Substitutions in a minibinder against flagellar FliJ

A lone tyrosine supplied the only aromatic ring at a helical site on the flagellar FliJ protein from Eubacteriales, amid basic, amide and aliphatic side chains. A 64-residue minibinder was modelled against this surface. The effects on binding described here are plausible, but both they and the structures were computed, not measured.

Target sequence: MAKFRYRMQNILDIKEKMENQAKTAYGMANAKLAAEQQKLQDILIRRAGYESKARELVSGSINVLEIRECRKAIDVLKSKQRSQMMNVHAAERDVELARKQLNEAMVERKTHEKLKEKAFEEFKQELLHEESKEIDELVSYTYHDNGQRS

Starting binder: MTEAERYLEASLDRVRRFLENGEPEKAMKFNQSVLKKFRKAGNSKAQAKLFAMDVLVLSAKADQ

Backbone model:
Amino acid sequence: MAKFRYRMQNILDIKEKMENQAKTAYGMANAKLAAEQQKLQDILIRRAGYESKARELVSGSINVLEIRECRKAIDVLKSKQRSQMMNVHAAERDVELARKQLNEAMVERKTHEKLKEKAFEEFKQELLHEESKEIDELVSYTYHDNGQRS
Amino acid sequence: MTEAERYLEASLDRVRRFLENGEPEKAMKFNQSVLKKFRKAGNSKAQAKLFAMDVLVLSAKADQ
Repeated sequence: MAKFRYRMQNILDIKEKMENQAKTAYGMANAKLAAEQQKLQDILIRRAGYESKARELVSGSINVLEIRECRKAIDVLKSKQRSQMMNVHAAERDVELARKQLNEAMVERKTHEKLKEKAFEEFKQELLHEESKEIDELVSYTYHDNGQRS
Repeated sequence: MTEAERYLEASLDRVRRFLENGEPEKAMKFNQSVLKKFRKAGNSKAQAKLFAMDVLVLSAKADQ
């Protein structure tokens, strides 16, 4: 019994590995973006807390030292917020790149899968053709050697 | 179950229906729009599910 052997199987295997690696990279990039987003959220929460405290400090008995320290904390958090927004933006760009690379890897793997499917279909058609030829030869041989049968 | 969780599951079901109808472009656009909403809300669990769905949508598009 003839067996189908795809000549380009090693390339298809490589493309499958590249697709799996791209899936992992896309997942890691998304996890990193979520982590950077959480860091930004934490900064915003801390800043809002100090801004609320600053409003309370100016509405009651005024302590200049406490107001000054609160404003220093707000200024530090504003600086951290700007830096963290850039980290989020960079992580967003990395997600977009990883998604593009995953899409490209999927298309490449699928292209090679279709080539394998085509090769298998051609193999099946050749096998059917050879079987038909053998049957035709047997029929011709039988009528020639065995003469007429009812 | 929360309102956000119901919205997420209904959205994922809609994406699956687009894929079943052979409309992966619509599935992709809709899934990305839902992802933007949950990204703004900071819901990392929902984002993970929508990223997993995006992988399935990309695979379906490549199968065309």

In the starting model, binder helix 3 made most of the contacts, through Phe51, Asp54, Val55, Leu58, Ser59, Ala62 and Asp63, while Arg39 reached the target from helix 2. Each variant was made from and compared with the best design so far, called the reference. A substitution was carried forward only when its variant became the reference.

1. The substitution p.Ser59Phe, in helix 3, ranked far worse than the starting design. The serine had rested against target Met106, whereas the variant could not be placed on FliJ with confidence. A phenyl ring was probably too large for this position.

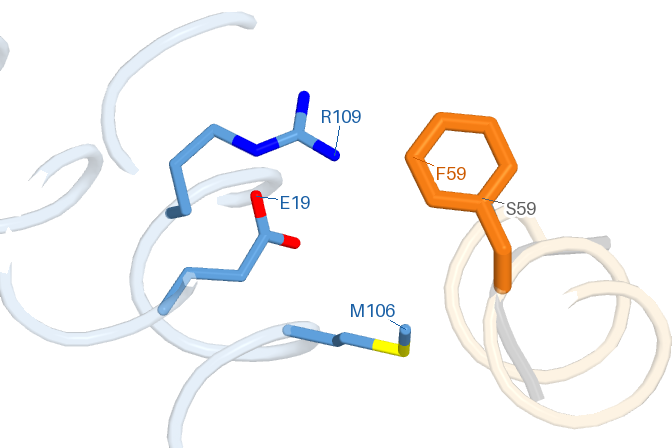
The p.Ser59Phe site is shown with target Glu19, Met106 and Arg109, with the old side chain gray, the new one orange and target residues blue. Throughout, dashed lines are the polar contacts of just the one model drawn; the discussion ignores those that don't recur across predictions.

2. In helix 2, p.Gln32Asn left the ranking essentially unchanged. Glutamine had only grazed target Arg99, and asparagine, one methylene shorter, made no lasting contact. So marginal a touch seemed to contribute little.

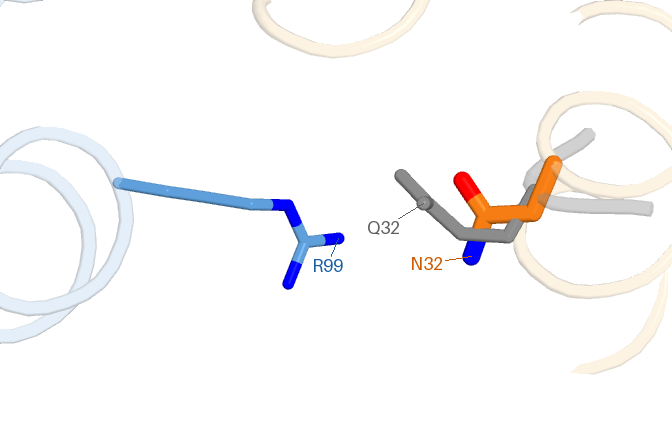
The p.Gln32Asn site is shown beside target Arg99.

3. The helix 3 substitution p.Phe51Leu was predicted to boost binding greatly, and this variant became the reference. Phenylalanine had lain against target Asn30; leucine kept that contact and also met target Tyr26. Farther along the helix, binder Ser59 gained a hydrogen bond to target Lys110, and binder Ala62 settled against the same lysine. The smaller side chain may have let the helix seat more comfortably than the rigid ring had allowed.

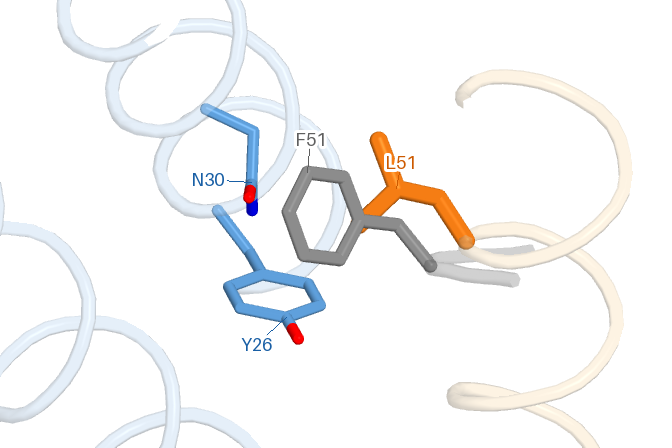
Target Tyr26 and Asn30 are drawn around p.Phe51Leu.

4. With p.Leu58Ala, in helix 3, the design ranked far worse. Leucine had nestled among target Arg99, Leu102 and Met106, and no reliable binding arrangement emerged for the alanine variant. Those target residues offered a nonpolar patch, counting the arginine's hydrocarbon stem, which a single methyl group presumably could not cover.

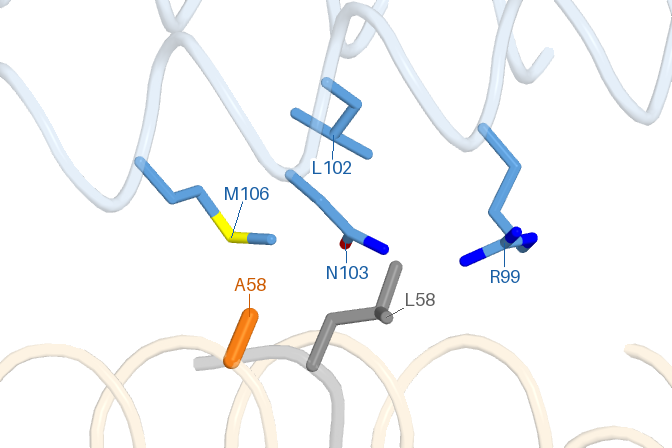
The view of p.Leu58Ala includes target Arg99, Leu102, Asn103 and Met106.

5. The variant p.Ser59Trp was predicted to diminish binding sharply. Tryptophan touched target Met106, Arg109 and Lys110, and a backbone hydrogen bond to Lys110 took the place of the serine's bond. Reaching more of the target therefore brought no benefit. Together with the phenylalanine result, this suggested that bulk at binder position 59 hindered the close approach of the helices.

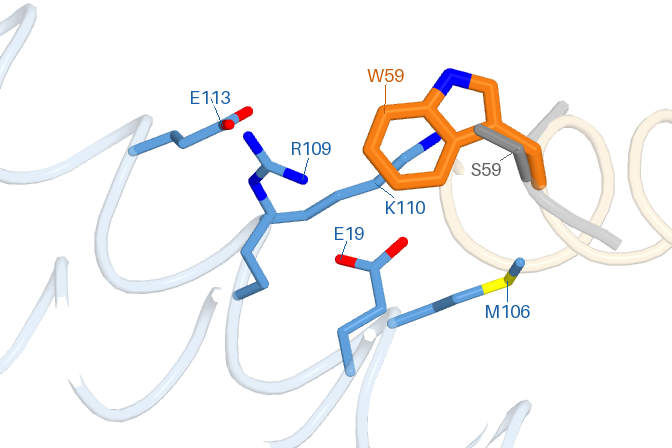
Target Glu19, Met106, Arg109, Lys110 and Glu113 are shown with p.Ser59Trp.

6. On helix 2, p.Arg39Val ranked far worse than the reference. Arginine had formed a hydrogen bond to target Asn30 and leaned on target Leu33, whereas valine touched only target Gln37. New packing between binder Asp54 and target Tyr26 did not compensate. Valine has neither arginine's reach nor its side-chain hydrogen bond donors, and either lack could have mattered.

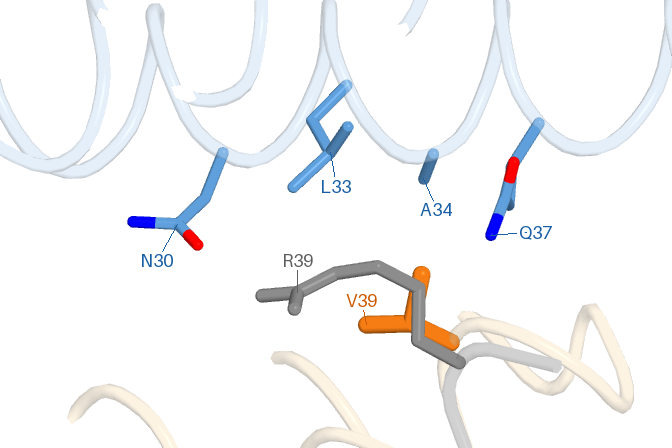
The p.Arg39Val site appears with target Asn30, Leu33, Ala34 and Gln37.

7. Predicted binding diminished greatly with p.Leu58Lys. The leucine's contacts with target Arg99, Leu102 and Met106 gave way to an uncertain placement of the whole binder. Although lysine has a long hydrocarbon stem, its positive tip was probably unwelcome on a nonpolar patch beside an arginine.

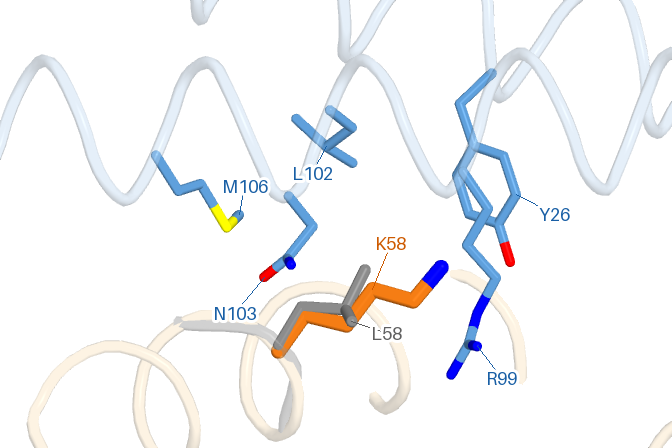
The p.Leu58Lys variant is laid onto the reference pose, with target Tyr26, Arg99, Leu102, Asn103 and Met106.

8. The helix 2 variant p.Met28Leu ranked about level with the reference. Methionine had lain against target Arg99, and leucine merely brushed it. Nonpolar contact from this position apparently counted for little, since loosening it carried no clear cost.

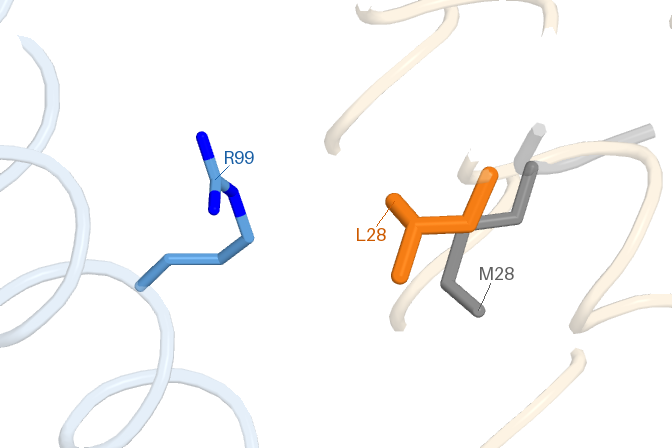
Target Arg99 is drawn next to p.Met28Leu.

9. In the loop at the binder's amino terminus, p.Thr2Ser made no appreciable difference to the ranking. Neither residue had a steady contact with FliJ, consistent with the loss of a methyl group away from the interface being neutral.

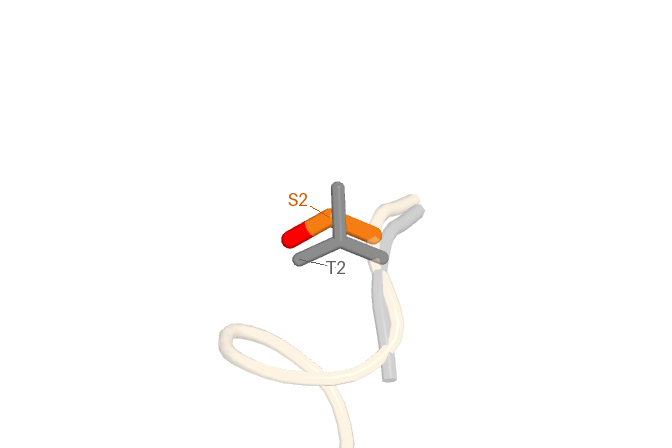
The p.Thr2Ser site is shown with no target residue close enough to draw.

10. The substitution p.Asp54Tyr, in helix 3, ranked far worse. Aspartate had engaged two target residues at once, Tyr26 by a hydrogen bond and Arg99 by a salt bridge. With tyrosine, the model found no dependable way to dock the binder. Loss of the negative charge was a likely cause, though the added bulk could also have contributed.

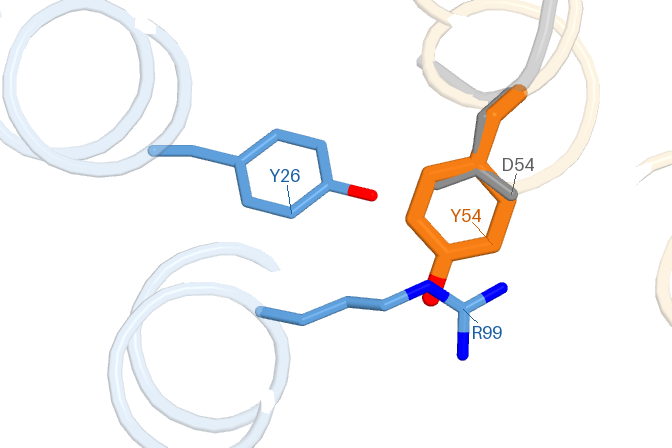
The p.Asp54Tyr variant is laid onto the reference pose beside target Tyr26 and Arg99.

11. At the same position, p.Asp54Leu was predicted to diminish binding severely, and the binder's placement was again uncertain. Leucine is branched like aspartate and nearer its size, but its side chain could neither accept a hydrogen bond from target Tyr26 nor pair with target Arg99. This pointed to the missing carboxylate, more than bulk, as the shared problem.

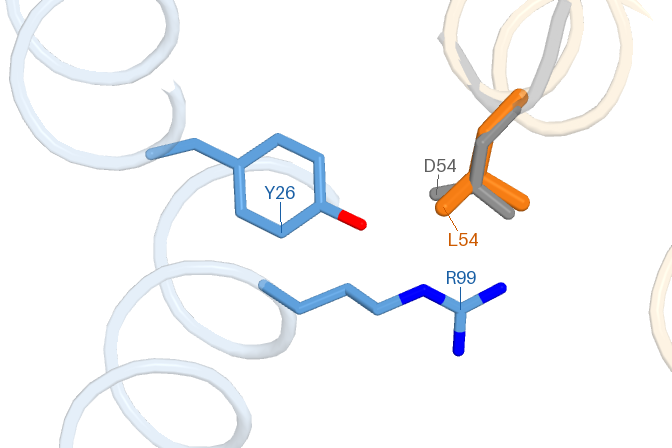
Target Tyr26 and Arg99 are shown with p.Asp54Leu superimposed on the reference pose.

12. The variant p.Leu51Asn ranked about the same as the reference, so leucine stayed. Asparagine still touched target Asn30 but no longer Tyr26, and binder Ser59 and Ala62 lost their links to target Lys110. These were the very contacts gained in variant 3, so they did not by themselves explain that improvement. Removal of the large ring may have mattered more, as leucine and asparagine are similar in shape.

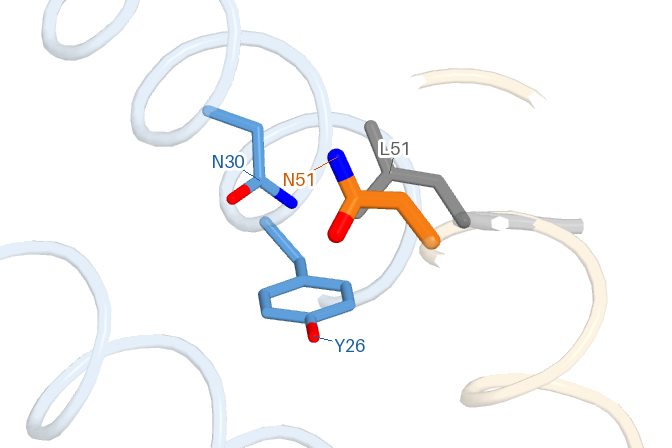
The view of p.Leu51Asn includes target Tyr26 and Asn30.

13. In helix 3, p.Val55Lys ranked far worse. Valine had sat against target Lys23 and Tyr26, and the new lysine retained only the tyrosine contact. Repulsion from target Lys23 was a plausible cause, as was the cost of confining a long, charged side chain between helices.

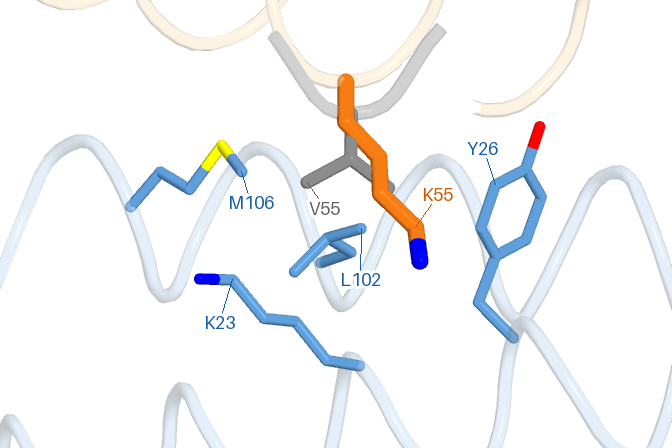
The p.Val55Lys site appears with target Lys23, Tyr26, Leu102 and Met106.

14. The substitution p.Leu58Tyr was expected from the model to diminish binding greatly. Whereas leucine had fitted against target Arg99, Leu102 and Met106, tyrosine yielded no well-defined complex. Its flat ring and polar hydroxyl probably matched this patch poorly, suggesting that shape mattered along with hydrophobicity.

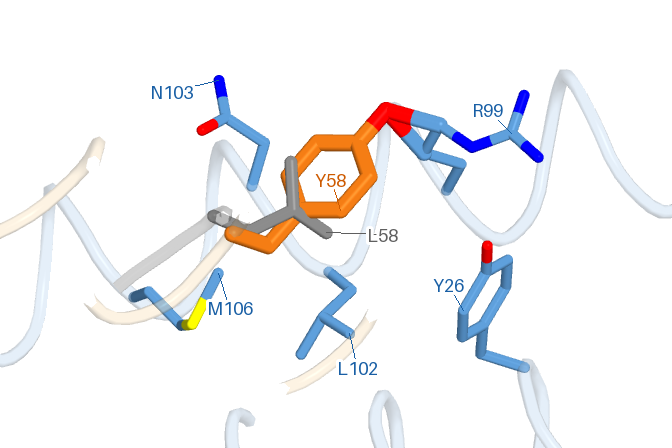
The p.Leu58Tyr variant is overlaid on the reference pose, with target Tyr26, Arg99, Leu102, Asn103 and Met106.

15. With p.Leu58Asp, the design ranked far worse. The binder adopted a different pose, in which aspartate formed a salt bridge with target Arg71 and a backbone hydrogen bond to target Lys78. Burying a carboxylate against target Leu102 and Met106 was presumably too costly, and the new bonds reflected departure from the original patch.

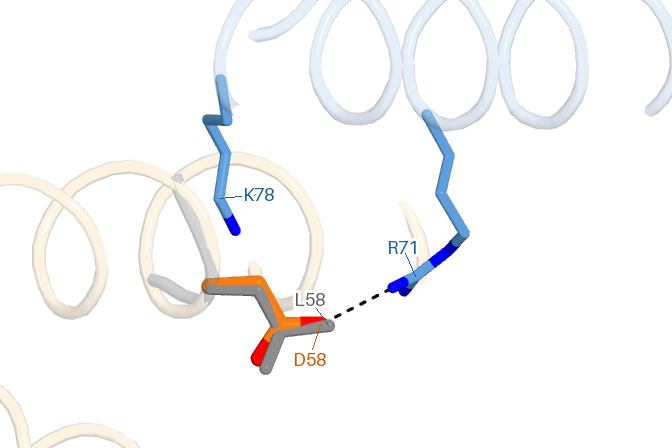
Target Arg71 and Lys78 are shown with p.Leu58Asp, with the old binder laid onto the new pose.

16. The helix 2 variant p.Met28Ser ranked better and became the reference, retaining p.Phe51Leu. Serine formed a hydrogen bond to target Arg99, where methionine had simply rested against it. A small hydroxyl-bearing side chain likely suited the guanidinium group better than methionine or leucine did. The gain came even though binder Lys61 moved near the similarly charged target Arg99 and binder Val55 lost contact with target Tyr26.

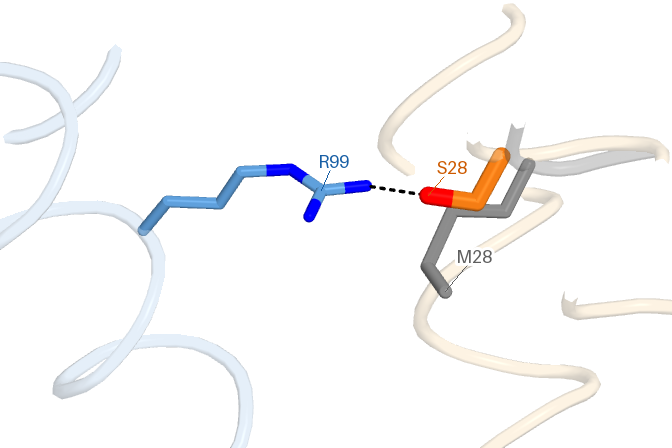
The p.Met28Ser site is shown beside target Arg99.

17. Predicted binding was little altered by p.Lys40Tyr, in helix 2, and lysine was retained. Both side chains lay against target Gln37. This contact seemed to be served equally by a flexible, charged chain and an aromatic ring.

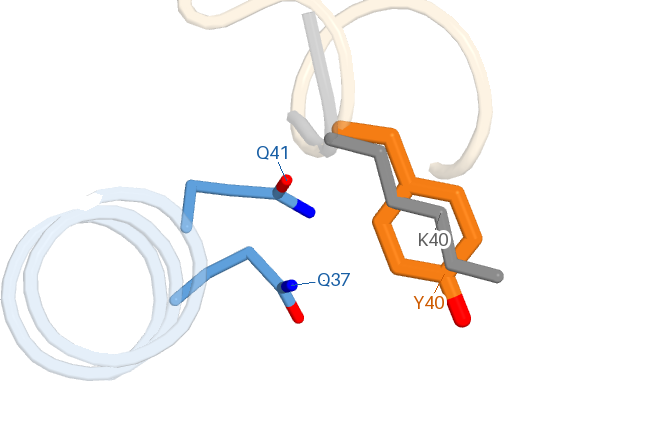
Target Gln37 and Gln41 are drawn with p.Lys40Tyr.

18. The substitution p.Leu51Tyr ranked worse. Tyrosine kept the contacts with target Tyr26 and Asn30 and added Val95, but the binder shifted. Binder Arg39 gave up its hydrogen bond to target Asn30 and its contact with target Gln37, pairing instead with target Glu96. Binder Gln47 gained a hydrogen bond to target Gln37 and binder Val55 regained target Tyr26, while binder Ser59 lost its bond to target Lys110. As with phenylalanine, a ring here appeared to impose a less favorable seating.

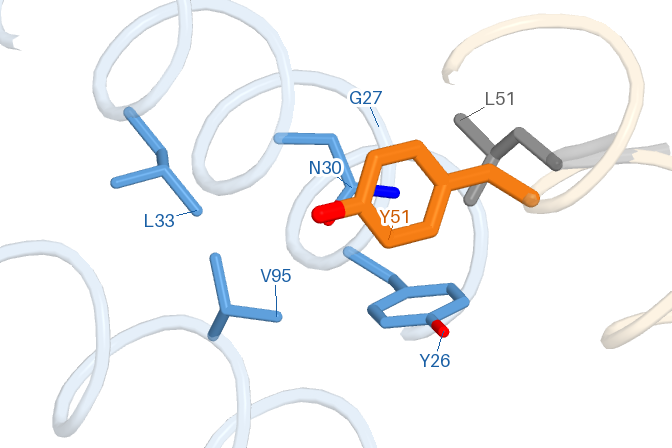
The view of p.Leu51Tyr includes target Tyr26, Gly27, Asn30, Leu33 and Val95.

19. The variant p.Arg39His was predicted to diminish binding. In the reference, arginine stretched along target Leu33, Ala34 and Gln37 and formed a hydrogen bond to target Asn30; histidine touched only Ala34. Although polar, histidine was probably, like valine, too short to span this surface.

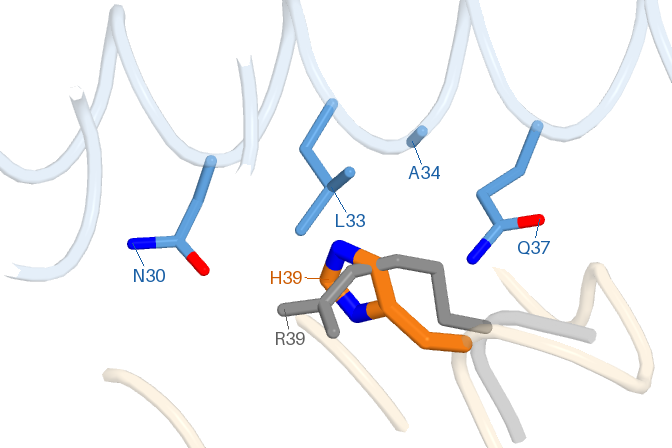
The p.Arg39His site appears with target Asn30, Leu33, Ala34 and Gln37.

The best design overall was variant 16, p.Met28Ser + p.Phe51Leu. It ranked far better than the starting design, and its interface was predicted with confidence.

Final binder: MTEAERYLEASLDRVRRFLENGEPEKASKFNQSVLKKFRKAGNSKAQAKLLAMDVLVLSAKADQ

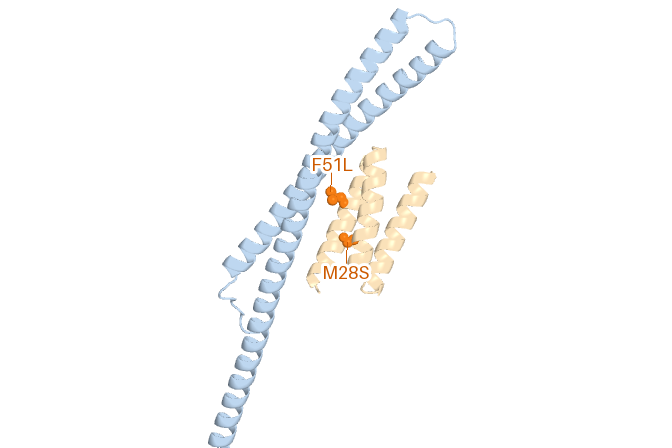
The whole final complex is shown with the target pale blue, the binder pale orange and the side chains that differ from the start as orange spheres.

The predictions favored a binder anchored by helix 3, with leucine at position 58 on the nonpolar patch of target Arg99, Leu102 and Met106, and aspartate at 54 bridging target Tyr26 and Arg99. They also favored a medium-sized, nonaromatic residue at binder position 51 and a small one, serine, at 59. Binder Ala62 and Asp63 contacted the region around target Lys110, though neither was varied. On helix 2, the preferred residues were a small hydrogen-bonding serine at 28, facing target Arg99, and a long arginine at 39, reaching target Asn30. Binder positions 2, 32 and 40 tolerated the one substitution tried at each. The changes to avoid in the binder, by these predictions, were aromatic rings at 51 or 59, loss of the carboxylate at 54, lysine at 55, shorter residues at 39, and small, charged or aromatic replacements at 58.